Biochemist: What is the starting design, and how does it sit on its target, the endodeoxyribonuclease RusA?

The target sequence is: MCRFIITGETPAKKNSRIVLKGGRNIPSGRYRKWHTAARIEINSQLLLLKKEKETMPIEREIRIKMTFYHGDNRRRDSDNGASSILDLLTDCKVIKDDKWQIVRLLEIRNFYEKSNPRCLVEIDAYDE

The starting nanobody is: QVQLQESGGGLVQAGGSLRLSCAASGFIDNIELTGWYRQAPGKEREFVAAITRDGSTYYADSVKGRFTISRDNAKNTVYLQMNSLKPEDTAVYYCAAKQDLGDYLDLYWGQGTQVTVSS

Co-folded model of the target and the binder:
């Protein structure tokens, strides 16, 4: 279906929130900076796809494989960046929504690569 | 529908300059990103530069410092100023746009304009 590369260490959405006066909760500066740059990466890669435009946002059943290459050995939950990637794909209108009725299978892989932290995202049809 | 029309291509000597224009027409509301891409004979189309709705700009490494993308909102036109041109910049240059209309994502391409840089 389609594949994307998102450069840099993907921040965790949960740990990237700050609480404002009055209890309002917003994303941290680190998350916002990552999200802004990542949107442009996704949008630039979308324009290079040879697919028909009627397939986006994707509303049919899919599986998503996320391969994280971490630039350090910090302790993280295995799904640490997954919600950030799902939000990104939704915000760029690659997918309609990240609900289970659309994302039927989510595969997460983690590796260490100090010199080139990144996330590879692969989206394919769900045929089960 | 959005129509994109490139202009400003041509033949230029190495070290010279050209300015490309991409005029957008039709239903142009909510264009989130407009970009320039290029394709040399026998090669895949590659990203050159982009400008977002809020005015942020991004460049491929191969053109940083030589090319500048800008926008005139009154004319619905995006420009690519190309300075210090090299023979390896020879390509067909395409304008492309991403339109976000809430429930739909639309992608548009122009027909391209030839840029030829002679040594």

Structural biologist: The structures and binding effects, however plausible, are computed rather than measured. Numbering runs sequentially along each chain.

The nanobody lies along a RusA helix. Its CDR2 covers target Ile40, its framework meets Ser44 and Leu48, and its Tyr37, Ala96, Leu107 and Trp109 surround target Leu47. Binder Glu32, Asp100 and Asp103 form salt bridges with target Arg39, Lys93 and Lys96, respectively. This is our first running best.

Biochemist: In CDR3, Tyr104 grazes target Pro57 and Lys93, while Leu107 rests against Leu47. Does Y104H+L107H sacrifice binding strength?

Structural biologist: Yes, predicted strength is sacrificed. No reliable pose emerges. Polar histidine may be a poor partner for target Leu47, but either mutation could be responsible.

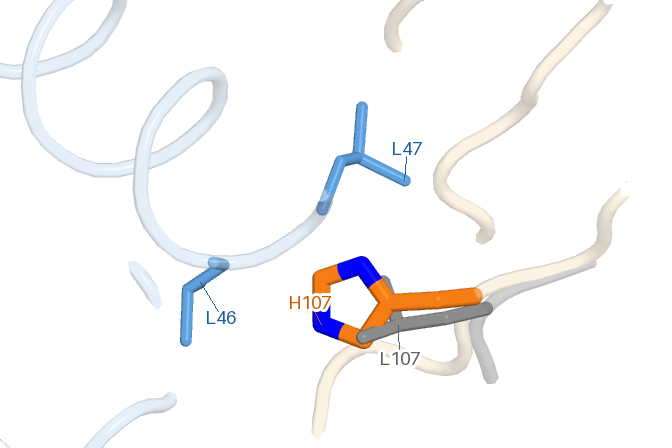
L107H is overlaid on the earlier pose near target Leu46 and Leu47, with the old side chain gray, the new one orange and target residues blue. Only one of the repeated predictions is pictured each time, with dashes for its possible hydrogen bonds; the discussion ignores those that don't recur across predictions.

Biochemist: CDR2's Tyr58 lies against target Ile40, and CDR3's Lys98 hydrogen-bonds to target Asn43 and the Cys92 backbone. What verdict would you give Y58S+K98E?

Structural biologist: Unfavourable; predicted binding goes down. The pose is uncertain, but serine offers less packing surface, and glutamate cannot donate lysine's hydrogen bonds.

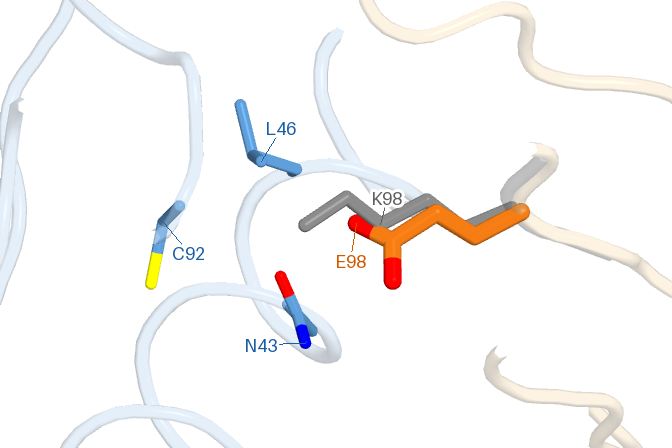
K98E is overlaid on the earlier pose beside target Asn43, Leu46 and Cys92.

Biochemist: CDR1's Leu33 brushes target Asn43 and Leu47. In CDR3, Ala96 touches that leucine and Tyr108 has no steady partner. Would L33F+A96V+Y108V outcompete the running best?

Structural biologist: No, it is predicted to lose. Its placement is unresolved, so crowding from the larger side chains at 33 and 96 is only a guess.

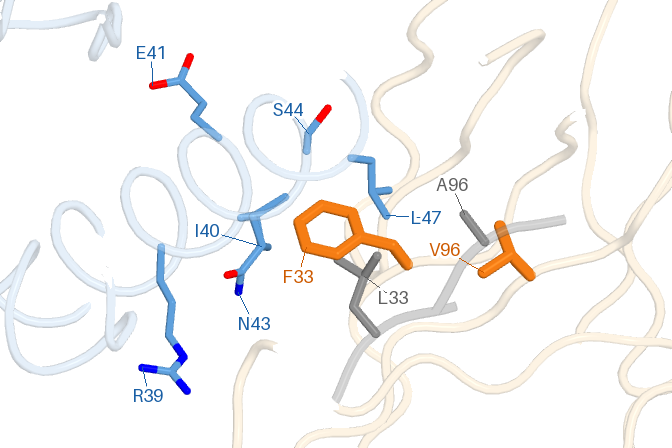
L33F and A96V appear with target residues including Ile40, Asn43, Ser44 and Leu47.

Biochemist: Binder Glu32 pairs with target Arg39 and hydrogen-bonds to Asn43. Binder Tyr58 covers target Ile40, and the backbone of CDR3's Gly102 bonds to target Lys93. Is it correct that E32L+Y58V+G102Q outperforms the running best?

Structural biologist: Incorrect; it underperforms in the predictions, with no dependable pose. Losing the charge, shrinking the aromatic side chain or restricting glycine's flexible backbone could each contribute.

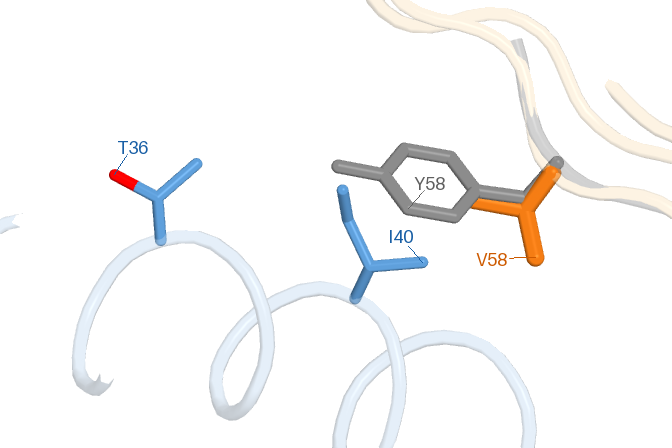
Y58V is overlaid on the earlier pose near target Thr36 and Ile40.

Biochemist: Asp106 in CDR3 makes no lasting contact. Does D106R gain or lose affinity?

Structural biologist: Neither; predicted affinity is about conserved. The pose is uncertain, so contacts cannot explain why the charge reversal is tolerated. Asp106 stays.

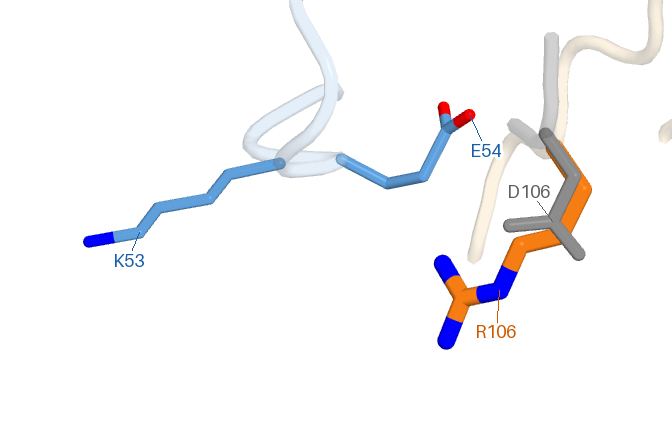
D106R is shown with target Lys53 and Glu54.

Biochemist: Binder Asp100 and the Gly102 backbone both hold target Lys93. Is D100E+G102Y worse at binding than the running best?

Structural biologist: No, it is modelled as equivalent. Glu100 still touches target Lys93 but pairs with Arg39, while Tyr102 finds no steady partner. Binder Glu32 loses its salt bridge, and contacts shift along the helix. Gains and losses may cancel; neither mutation is kept.

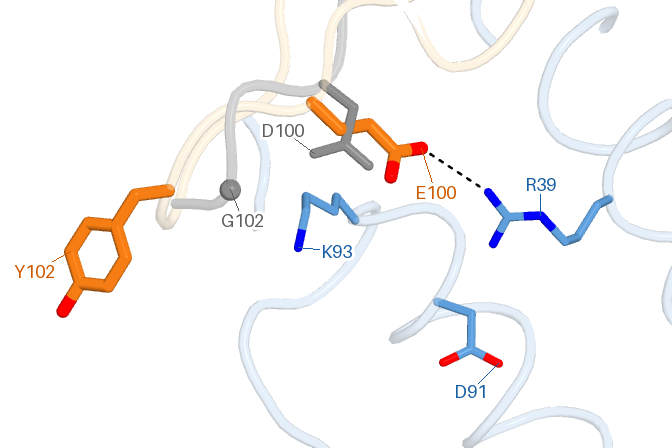
D100E and G102Y appear with target Arg39, Asp91 and Lys93.

Biochemist: CDR2's Thr52 sits against target Ile40. In CDR3, Ala97 skims target Leu47, and Tyr104 skims target Pro57 and Lys93. Does T52V+A97P+Y104F sacrifice strength?

Structural biologist: Yes, computed strength falls, and no clear pose results. Proline might distort the base of CDR3, though its effect is not isolated.

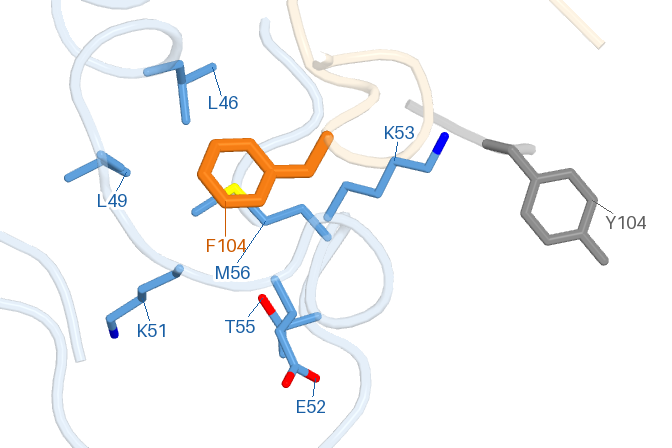
Y104F is overlaid on the earlier pose with target residues including Leu46, Lys53 and Met56.

Biochemist: Binder Lys98 lies against target Asn43, bonding to it and to the Cys92 backbone. What is your verdict on K98L?

Structural biologist: Favourable; predicted binding goes up greatly, making this the running best. Leu98 nestles against target Asn43, Leu46 and Leu47. Lysine's hydrogen bonds go, as does the salt bridge from binder Glu32. Burying a charge beside two leucines probably costs more than those bonds repay, which would also fit the poor showing of the variant containing K98E.

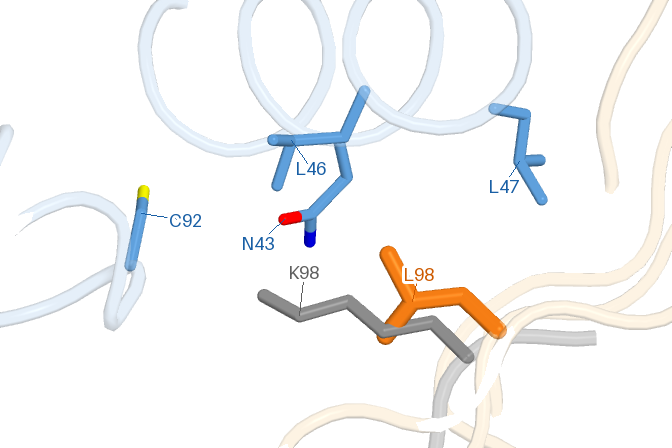
K98L is shown among target Asn43, Leu46, Leu47 and Cys92.

Biochemist: CDR3's Leu105 contacts target Met56 and Lys93, while its neighbour Asp106 remains unengaged. Would L105Y+D106A outcompete the running best?

Structural biologist: Yes, the predictions suggest it would, and both mutations carry forward. Tyr105 hydrogen-bonds to target Arg39 and lies against Leu46, Cys92 and Lys93, while binder Glu32 regains its salt bridge. A ring with a polar tip plausibly suits this mixed surface. Ala106 has no steady contact, but could help indirectly.

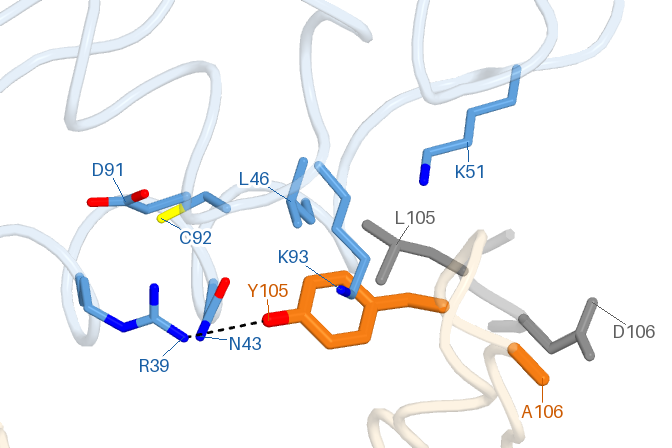
L105Y and D106A appear with target residues including Arg39, Leu46, Cys92 and Lys93.

Biochemist: Binder Ala96 touches target Leu47, and the Gly102 backbone bonds to target Lys93. Is it correct that A96Y+G102Q outperforms the running best?

Structural biologist: Incorrect; it is predicted to underperform by a wide margin. The nanobody sits differently, with Tyr96 merely grazing target Ser44 and Gln102 lacking a steady partner. Tyrosine probably cannot fit alanine's space, although G102Q may share the blame.

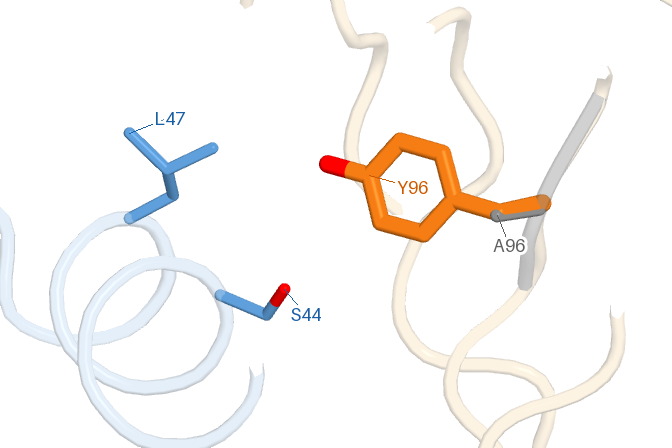
A96Y is shown near target Ser44 and Leu47, with the old binder overlaid on the new pose.

Biochemist: In CDR2, Thr52 and Tyr58 rest on target Ile40, which Ser56 only brushes. Tyr58 now also touches and hydrogen-bonds to target Glu41. Explain whether T52N+S56D+Y58N gains or loses affinity.

Structural biologist: It gains predicted affinity and becomes the running best. All three new side chains meet target Ile40, as does binder Leu33, and Asp56 also reaches target Thr36. A closer fit around the helix may outweigh the lost Glu41 bond, but no single mutation can be credited.

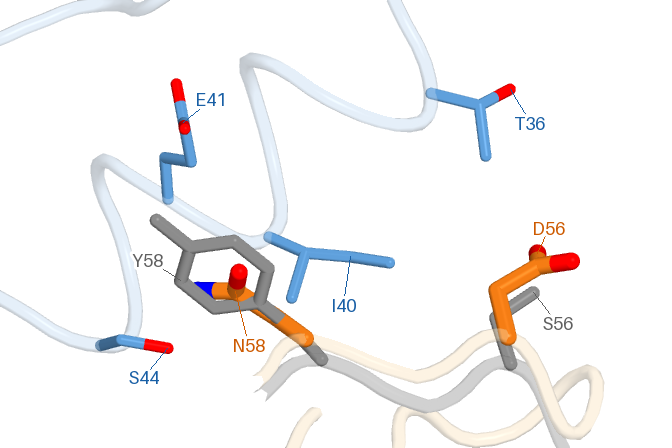
Y58N and S56D appear with target Thr36, Ile40, Glu41 and Ser44.

Biochemist: Binder Asn58 touches target Ile40, and Leu107 touches target Leu47. Binder Tyr105 bonds to target Arg39 while spanning Asn43, Leu46, Cys92 and Lys93. Is N58L+Y105L+L107P worse than the running best?

Structural biologist: No, it is computed to be equivalent, and is not kept. Leu105 retains only target Lys93, and Pro107 just skims target Leu47 and Lys51. Added packing, from Leu58 onto target Glu41 and Leu33 onto target Ser44, may compensate.

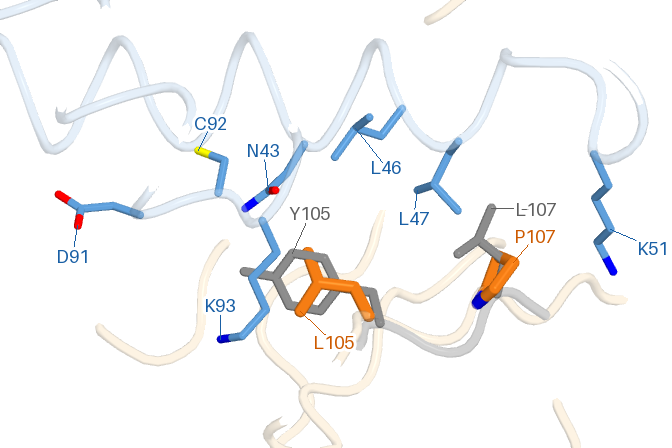
Y105L and L107P are shown with target residues including Leu46, Leu47, Lys51 and Lys93.

Biochemist: CDR2's Thr57 scarcely reaches target Ile40, and CDR3's Tyr104 grazes target Met56, Pro57 and Lys93. Does T57M+Y104L sacrifice strength?

Structural biologist: No, predicted strength is preserved. The replacements make the same glancing contacts, suggesting that both positions are peripheral. The running best stands.

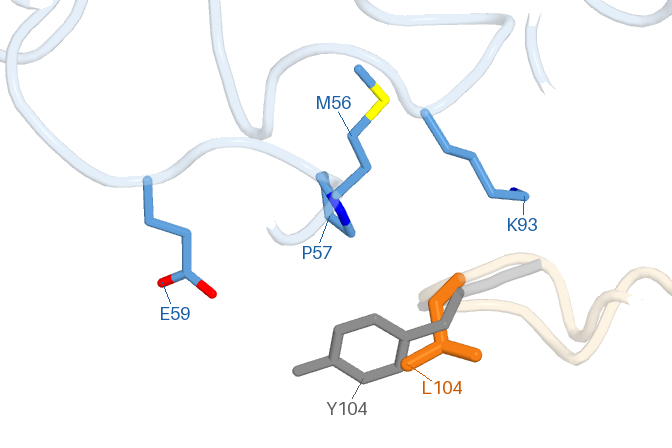
Y104L appears with target Met56, Pro57, Glu59 and Lys93.

Biochemist: Binder Leu98 sits against target Asn43 and Leu47. What verdict would you give L98I?

Structural biologist: Neutral; modelled binding is flat. Isoleucine meets the same residues, so hydrophobic bulk seems to matter more than branching. Leu98 stays.

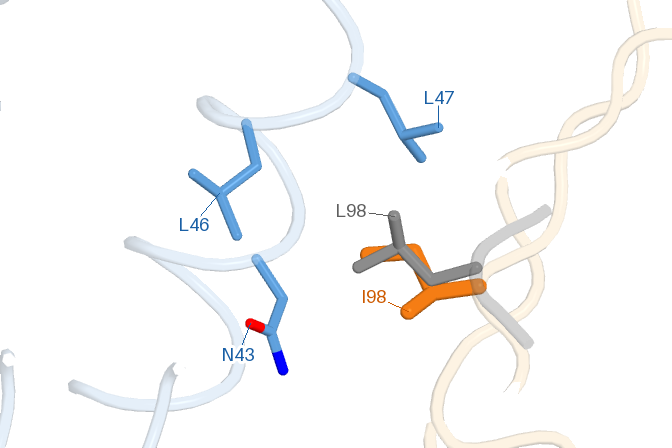
L98I is shown beside target Asn43, Leu46 and Leu47.

Biochemist: Binder Asn58 rests on target Ile40. Would N58I outcompete the running best?

Structural biologist: Plausibly not; they look evenly matched in the predictions. Ile58 covers target Ile40 and Glu41, and binder Leu33 picks up target Ser44. Extra contact here apparently brings little, so Asn58 stays.

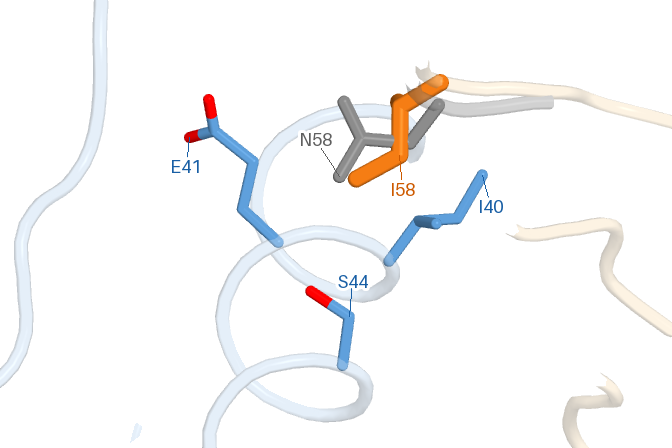
N58I appears with target Ile40, Glu41 and Ser44.

Biochemist: Which design ranks highest overall?

Structural biologist: The one carrying T52N+S56D+Y58N+K98L+L105Y+D106A. It is predicted to bind far better than the start, with a confidently modelled interface.

Its sequence is: QVQLQESGGGLVQAGGSLRLSCAASGFIDNIELTGWYRQAPGKEREFVAAINRDGDTNYADSVKGRFTISRDNAKNTVYLQMNSLKPEDTAVYYCAALQDLGDYYALYWGQGTQVTVSS

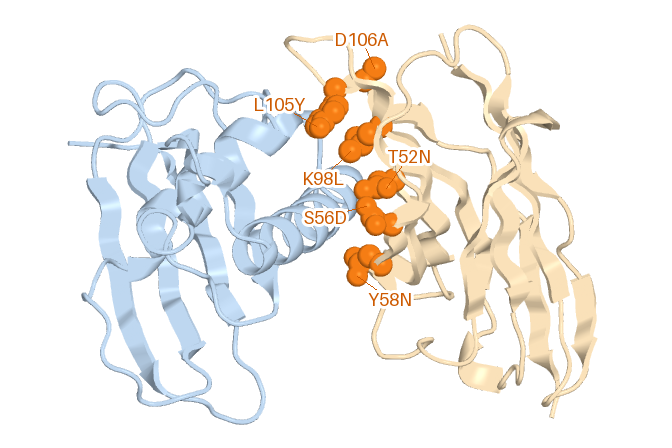
The final complex shows the target in pale blue and the binder in pale orange, with side chains that differ from the start as orange spheres.

Biochemist: So what does RusA want from a binder?

Structural biologist: The predictions most clearly favour leucine or isoleucine at binder position 98, against target Asn43 and Leu47. Binder Tyr37, Ala96, Leu107 and Trp109 complete the packing around that target leucine. They also favour CDR2 gathered around target Ile40, where Asn52, Asp56 and Asn58 serve together, though position 58 accepts a hydrophobic side chain too.

At the polar edge, binder Glu32 and Tyr105 engage target Arg39, while Asp100 and the Gly102 backbone hold target Lys93, although some of these contacts appear exchangeable. The predictions argue against charge at 98 and, less certainly because those mutations come in combinations, against bulk at 96, proline at 97, glutamine at 102 and histidine at 107.